# Reading a Nanobody Interface, One Swap at a Time

The surface this nanobody covers is a mixed one: helix faces carrying charged side chains, a short glycine-containing loop, and a small nonpolar area beside them. It belongs to a universal stress protein from Burkholderiales, and the sequence shown may be only one domain of it. All structures and outcomes here are computed, not measured, and the predictions may be mistaken.

Target sequence: MYKRILVPLDGSRFSEEIIPYAAGLAAVHDTDLTFLRVVNTASRKDEAAAYVEQLASAWNARSLCVLAPGDVAQAVLKESDHKPITLLAMTSRGHSGLAEALLGSVAQRVMRDAGGPVLMYHPNGRHDPGHLPVQVNHVMLALDGGTPSETMAGDAARFAQWINADLEVVSVIGSPTAAEIGEASTGEMTSLESSYVRSRAHQLGKQYGVEVNWDTLHGDPAKAITEHVGSRHDIILAMTTRRQDALEAAVLGSVTASCLRTAGVPVLMRLP

Starting nanobody: EVQLVESGGGLVQAGGSLRLSCVASGISIESNRLAWYRQPPGNERDWVATINEYSIRYADSVKGRFTVSRDNAKNTLYLQMNSLEPEDTATYYCWDKSSQIWGQGTLVTVSS

Here is the predicted structure of the unmutated complex.
């Protein structure tokens, strides 16, 4: 599926927190793992190059250091273009780590302009990202019945198959495709949603040759998904950002944004 | 089904110009991220240019000489290549990021 995993880093420990996941994904097929450091001033290039070279050596990765005054996001996107089958794996923030805004400016620009799935991790302030690759055993896909969710279903299934993970297909009672839910009985809604989710999971399993599990969840979508993830760290969420709205000012939808902030695992996501 | 069909390649002398076309079906060229790549004889594919809804990016080796444009009515992507050099000799491919589909390619030969 991917020929390279590209990890943009800004020199902060927060930006490094995705590396164990990126390394774990790269290890499945010995995929090219490349760490990218972009600097906006020439005076910082030697220090930045040394930083990224040392970090790459520790993870058996390649290193790149690029000078790009005034447009870090453009440099990241241009580097991803050099190999057409590149997965960008990055944190939602770097230097500002635990700041109130979910996405830093580079992450926002990458999400808008990448044109395909991006692996995004919200740094949690644990100052040691670990030294071992994370083996990802599960990809969790949240369905809502909409066209953007259906597009992501194919991407999630191919990704799970590519890394030898199973696909966990879930739906939350109260999804946007069921904006009218509310007053229907919980039993009736659960029965309908279970039939939909089970059927879709079996279709994806057959179509992509991936092991599947399925479930229906209840309550607030972001909270239900995050609680279903629990304390597991060998899982990636697969989500989309525009399944229901005609106008989008924000880069992410509210459910995806909340999951990214709180789930404690990477989110594979795309704009439709 | 997504298909990309390139055309417009041929033999041209150094300093000359060519315009390549990529006709798309199964996707909308207006909303998708599309790219031009080239494969010189005996070498790996190199990135040339990327276009999406908001921006166009060029490889340094072609910046200022090549221009990407699109015609939404014809669902066609163009690569205008000016001031061609022998090093531009390659098979040129159109690529769609969302589907990961390649065109069949069109050969450009630049003679000195």

Residues are numbered sequentially along each chain, not by an antibody scheme. On the target, the helices contribute Gln74, Leu77, Lys78, Asp81 and Asp113, among others. Loops add Pro84, Ile85 and the stretch from Ala114 to Pro117, and a strand supplies Arg270.

In the starting model, the binder's Arg33 (CDR1) and Arg57 (CDR2) both form salt bridges with target Asp81. Binder Asp60 pairs with target Lys78, while binder Trp95 and Trp102 rest against target Pro84. Each trial below changes the template, meaning the best design so far.

## 1. W95D

Q: Trp95 sits in CDR3, facing the target's loop. What happens when W95D replaces this broad aromatic with a small, negatively charged side chain?

A: The swap is disfavored by the calculation, and the template stays as it is. Trp95 lies against target Pro84, and with Asp95 the model finds no dependable placement for the residue. A likely reason is that a charged side chain cannot replace the nonpolar surface that tryptophan offers to proline.

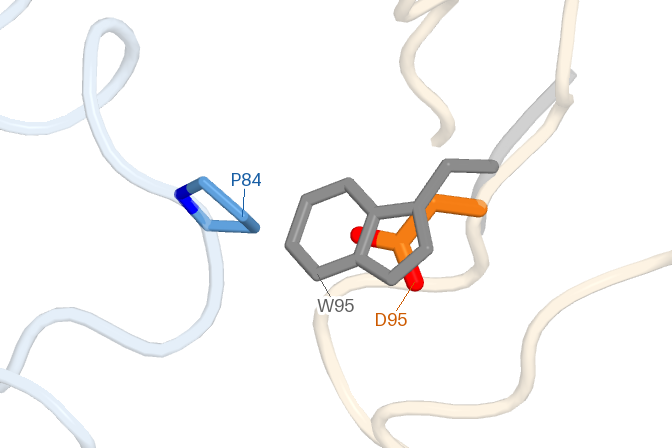
Close-up of W95D, with the old side chain in gray, the new one in orange and target Pro84 in blue. The close-ups each come from a single predicted structure, whose polar contacts are dashed; the discussion ignores those that don't recur across predictions.

## 2. S55R

Q: Ser55, in CDR2, lies near target Asp113. How does S55R, which brings a long, positively charged side chain, fare there?

A: It is predicted to diminish binding greatly, so the template is unchanged. Ser55 makes only slight contact with Asp113, and the arginine version has no reliable modelled position. Opposite charges might have been expected to help, so charge alone does not account for the result; arginine's much greater size may be the problem.

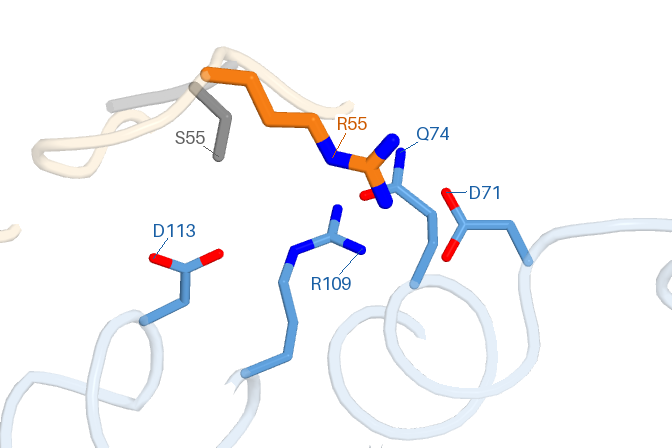
Close-up of S55R, with target residues Asp71, Gln74, Arg109 and Asp113 drawn.

## 3. Y58R

Q: Tyr58 is at the end of CDR2, close to target Lys78. What does Y58R do by putting arginine in its place?

A: The variant scores far below the template, which is kept. Tyr58 only grazes Lys78, and Arg58 cannot be placed with confidence. The loss of so light a contact hardly explains a large drop, but arginine does bring another positive charge near a lysine, and repulsion is a plausible cause.

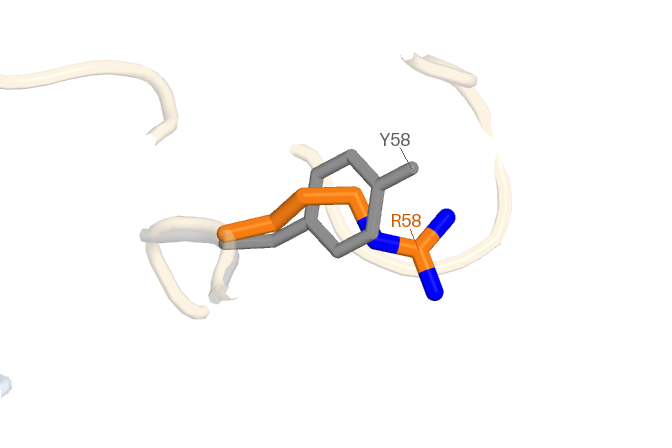
Close-up of Y58R, where no target residue is close enough to be drawn.

## 4. R57G

Q: Arg57, also in CDR2, reaches across a target helix. What if R57G removes its side chain altogether?

A: This is expected to be a much weaker binder, and the template carries on unaltered. Arg57 packs along target Gln74, Leu77 and Lys78 and forms a salt bridge with Asp81. Glycine has no side chain to do any of this, and the model gives it no trustworthy position. The lost contacts probably contribute to the drop.

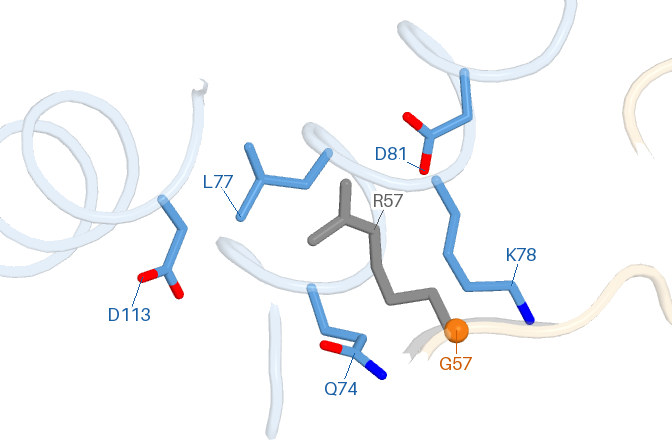
Close-up of R57G, with target residues Gln74, Leu77, Lys78, Asp81 and Asp113 drawn.

## 5. R57S and Q100F

Q: Two swaps arrive together. R57S puts a short polar side chain at the CDR2 position, and Q100F puts an aromatic ring in CDR3, near target Met1, Tyr2 and Ile85. What is their joint effect?

A: Predicted affinity increases, and the pair becomes the new template. Ser57 keeps only a faint touch on Gln74, giving up arginine's salt bridge. Phe100, however, packs on Met1, Tyr2, Ile85, Pro117 and Arg158, where Gln100 had only brushed the first three. Around them, Trp95 shifts its packing from Pro84 to Ile85, and the side chains of Arg33 and Asn52 each lose a hydrogen bond to the target's backbone. The new nonpolar contact may outweigh these losses, but the trial does not separate the two swaps.

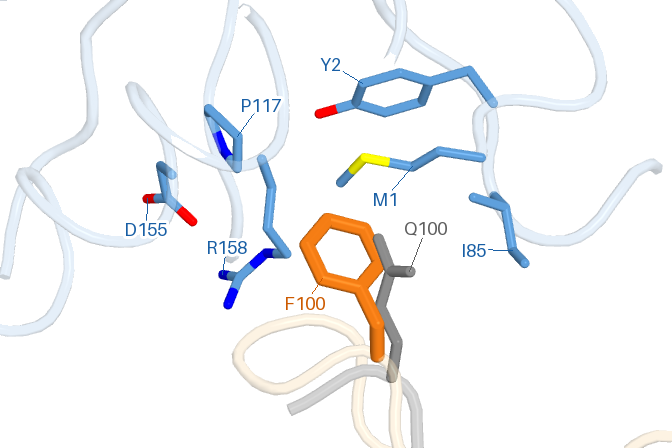
Close-up of Q100F, with target residues Met1, Tyr2, Ile85, Pro117, Asp155 and Arg158 drawn.

## 6. F100E

Q: Phe100 now lies in the target's nonpolar area. How does F100E, with its negative charge, compare?

A: The calculation strongly disfavors it, and Phe100 remains in the template. The aromatic packing on Met1, Tyr2, Ile85 and Pro117 has no confident replacement in the glutamate model. Target Arg158 is nearby, yet its opposite charge does not rescue the variant. Glutamate is probably too polar for a mostly nonpolar setting.

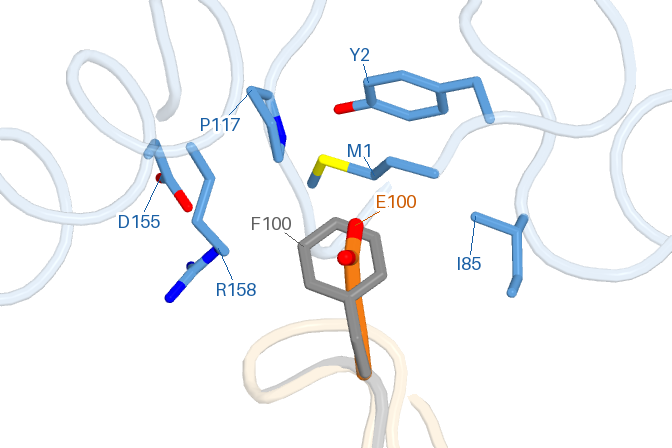
Close-up of F100E, with target residues Met1, Tyr2, Ile85, Pro117, Asp155 and Arg158 drawn.

## 7. R33S

Q: Arg33, in CDR1, forms a salt bridge with target Asp81. What does R33S change by taking that charge away?

A: Predicted binding is about level, so the template is retained. Arg33 also hydrogen-bonds to the backbone of Asp113 and packs on Gly115; Ser33 keeps only the Gly115 contact. Elsewhere, binder Lys97 picks up a salt bridge with Asp81, and Asn52 regains a hydrogen bond to Asp113's backbone. These gains may offset the loss.

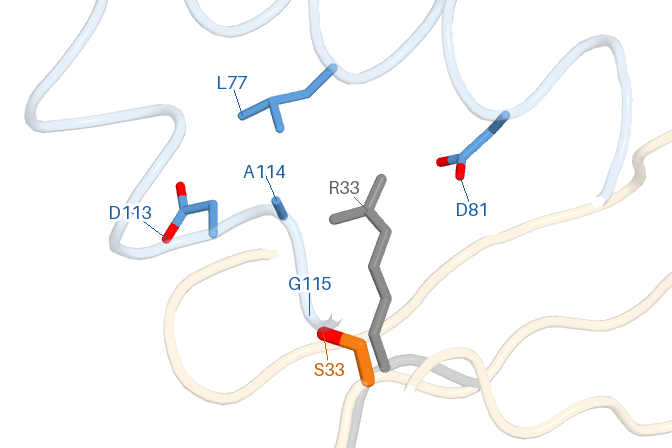
Close-up of R33S, with target residues Leu77, Asp81, Asp113, Ala114 and Gly115 drawn.

## 8. T50I

Q: Thr50, in CDR2, sits against target Asp81. What follows when T50I makes this side chain wholly nonpolar?

A: The swap is predicted to diminish binding, and Thr50 stays in the template. Threonine both hydrogen-bonds to Asp81 and packs on it. Isoleucine's side chain is also branched but cannot form that hydrogen bond, and its modelled position is unreliable. A nonpolar group beside a charged aspartate is a reasonable suspect.

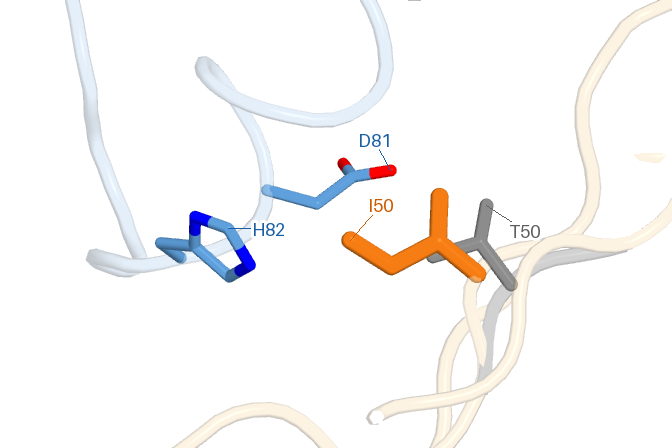
Close-up of T50I, with target residues Asp81 and His82 drawn.

## 9. R33H

Q: Position 33 comes up again. Does R33H, with a ring in place of arginine's long chain, alter the outcome?

A: It scores neither clearly above nor clearly below the template, which is kept. His33 holds on to the hydrogen bond with Asp113's backbone and packs on Asp113, Ala114 and Gly115, but loses the salt bridge to Asp81. As with serine here, Lys97 forms a salt bridge with Asp81 instead, which may explain the tolerance.

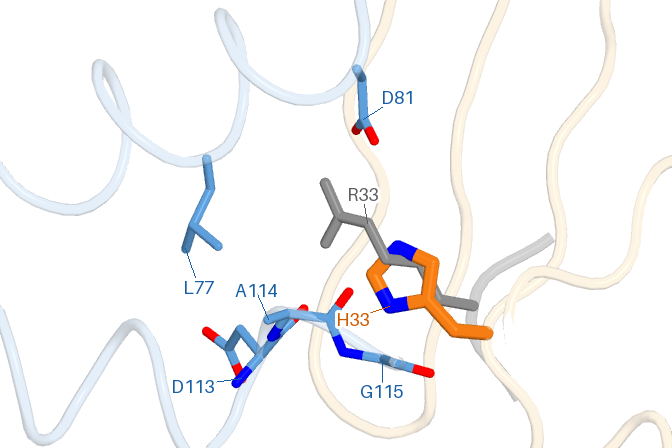
Close-up of R33H, with target residues Leu77, Asp81, Asp113, Ala114 and Gly115 drawn.

## 10. S98I

Q: Ser98, in CDR3, meets target Arg270. What does S98I do by exchanging a small polar group for a branched nonpolar one?

A: It is expected to be a weaker binder, so the template keeps Ser98. Serine hydrogen-bonds to Arg270 through both its backbone and its side chain. Isoleucine merely packs against Arg270, and both hydrogen bonds are gone. Nonpolar contact seems a poor exchange for polar contact with a charged residue.

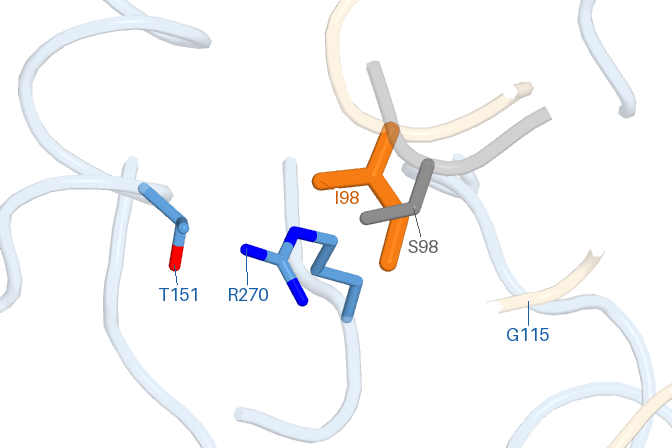
Close-up of S98I, with target residues Gly115, Thr151 and Arg270 drawn.

## 11. K97L and S98M

Q: Two neighbors in CDR3 change at once: K97L removes a positive charge, and S98M installs a longer nonpolar side chain. How does the pair do?

A: Predicted affinity decreases sharply, and neither swap enters the template. Lys97 lightly touches Ser80, Ala114, Gly115 and Gly116, while Ser98 holds its hydrogen bonds to Arg270. Neither replacement has a confident position. Losing polar character at both sites may be to blame, though the trial cannot divide the effect between them.

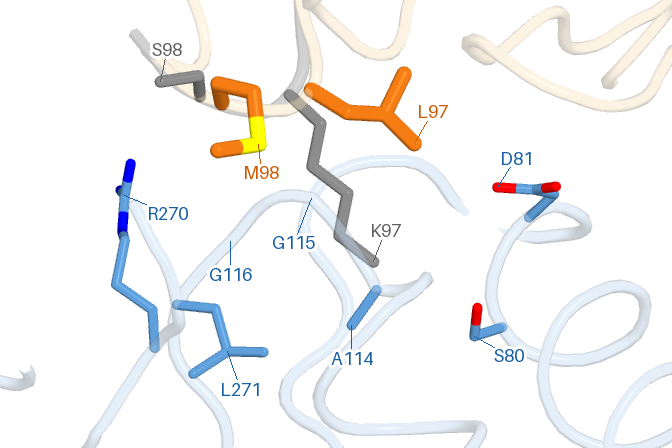
Close-up of K97L and S98M, with target residues including Ser80, Asp81, Ala114, Gly115, Gly116 and Arg270 drawn.

## 12. L34V

Q: Leu34 is in CDR1 but has no steady contact with the target. Can L34V, a slightly smaller nonpolar side chain, matter?

A: The swap is favored by the calculation, and Val34 joins the template. Neither leucine nor valine steadily touches the target, and no other contact change stands out. The contacts therefore leave this gain unexplained.

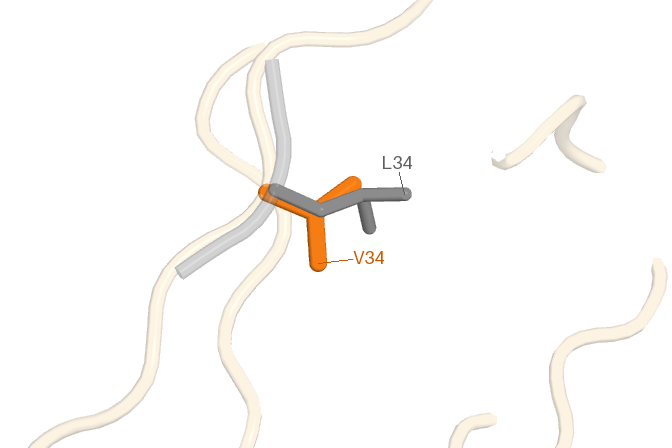
Close-up of L34V, where no target residue is close enough to be drawn.

## 13. S31L

Q: Ser31, also in CDR1, likewise lacks steady target contact. What does the larger, nonpolar side chain of S31L bring?

A: Predicted binding is essentially unchanged, and the template keeps Ser31. Leu31 makes no steady contact either. Binder Tyr54 does gain packing on target Arg112, but that addition brings no clear benefit.

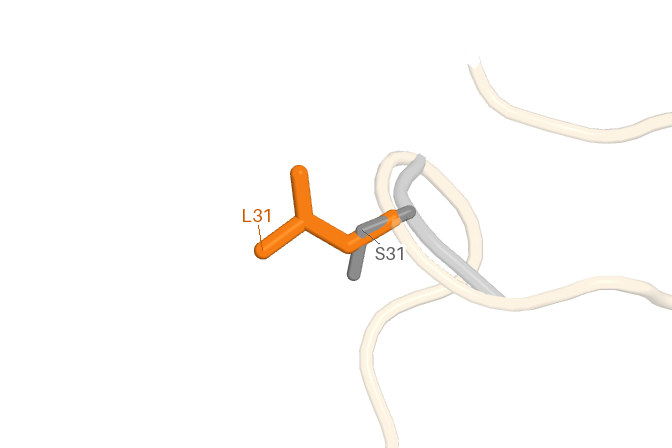
Close-up of S31L, where no target residue is close enough to be drawn.

## 14. S98N

Q: Back at position 98, S98N keeps the side chain polar and uncharged but makes it larger. How does it compare with serine?

A: It is predicted to boost binding, and Asn98 enters the template. Ser98's side chain bonds to Arg270, whereas Asn98's side chain hydrogen-bonds to the backbone of Gly115 and packs on that glycine. The residue's own backbone still bonds to Arg270. Asparagine's extra reach, with polarity preserved, plausibly helps.

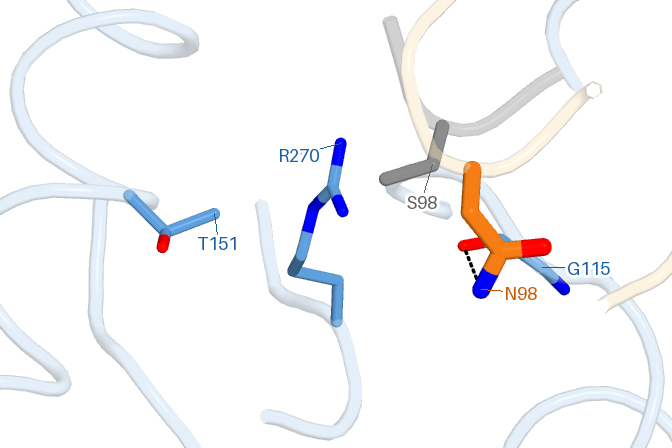
Close-up of S98N, with target residues Gly115, Thr151 and Arg270 drawn.

## 15. N52S

Q: Asn52, in CDR2, lies beside target Asp113. What happens when N52S shortens it to another polar, uncharged side chain?

A: The variant scores far above the template and replaces it. Asn52 scarcely meets Asp113, whereas Ser52 hydrogen-bonds to it. The surroundings change too: Arg33 adds a salt bridge with Asp113, Tyr54 packs on it, and Ser55 forms a hydrogen bond to it. Binder Lys63 also no longer sits close to the like-charged Lys78. The smaller side chain may let the binder gather more closely around Asp113.

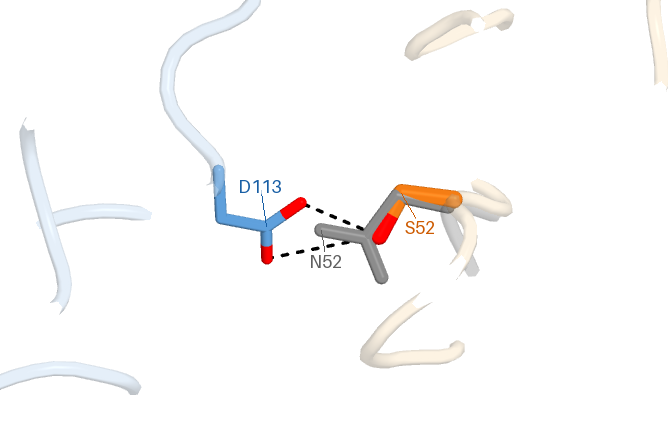
Close-up of N52S, with target Asp113 drawn.

## 16. N98D

Q: Asn98 and aspartate are nearly the same size. What does N98D do by adding a negative charge?

A: It is expected to be a far weaker binder, and Asn98 stays. The asparagine's contacts with Gly115 and Arg270 have no dependable counterpart in the aspartate model. With size almost constant, the added charge is the likeliest cause, even though positively charged Arg270 is nearby.

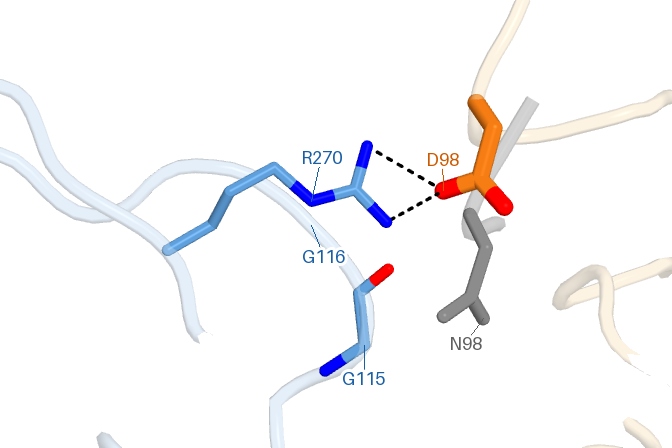
Close-up of N98D, with target residues Gly115, Gly116 and Arg270 drawn.

## The final design

The overall best is the template set by N52S. It carries R57S, Q100F, L34V, S98N and N52S, and is predicted to bind far better than the starting nanobody.

Final nanobody: EVQLVESGGGLVQAGGSLRLSCVASGISIESNRVAWYRQPPGNERDWVATISEYSISYADSVKGRFTVSRDNAKNTLYLQMNSLEPEDTATYYCWDKNSFIWGQGTLVTVSS

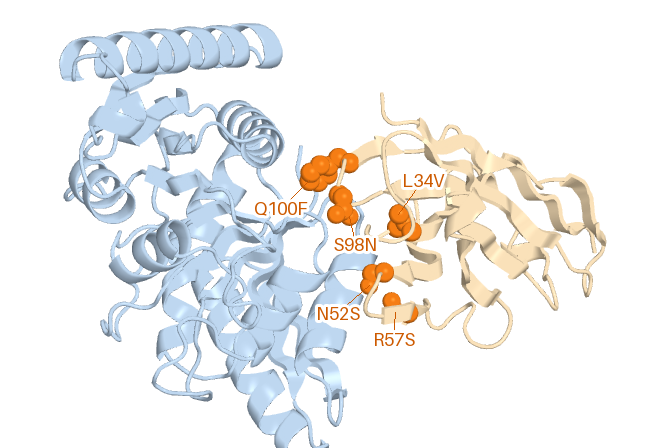
The whole final complex, with the target in pale blue, the binder in pale orange and the side chains that differ from the start as orange spheres.

## What this target wants from a binder

The predictions favor a binder that matches each part of this surface with its own chemistry. Around target Asp81 and Asp113, they favor small polar side chains in CDR2: threonine at 50, serine at 52 and serine at 55. Isoleucine at 50 and arginine at 55 both fare worse. Position 33 is forgiving, since arginine, serine and histidine came out about level when compared, though that was before Ser52 brought Arg33 a salt bridge with Asp113.

Near target Gly115 and Arg270, position 98 calls for a polar, uncharged side chain, with asparagine ahead of serine. Isoleucine and aspartate are both disfavored, and methionine fails in company with K97L. Keeping Lys97 is sensible, as it can pair with Asp81, but its replacement was never tried alone.

Beside Met1, Tyr2, Ile85 and Pro117, phenylalanine at 100 suits the nonpolar surface and glutamate does not. Phenylalanine's gain over glutamine came together with R57S, so its own share is uncertain. Trp95 is likewise worth keeping over aspartate. At 57, serine is acceptable in that pairing, while glycine, tried in the earlier template, is not. Near Lys78, arginine at 58 is best avoided. Finally, the benefit of valine at 34 is a reminder that some predicted gains have no visible cause at the interface.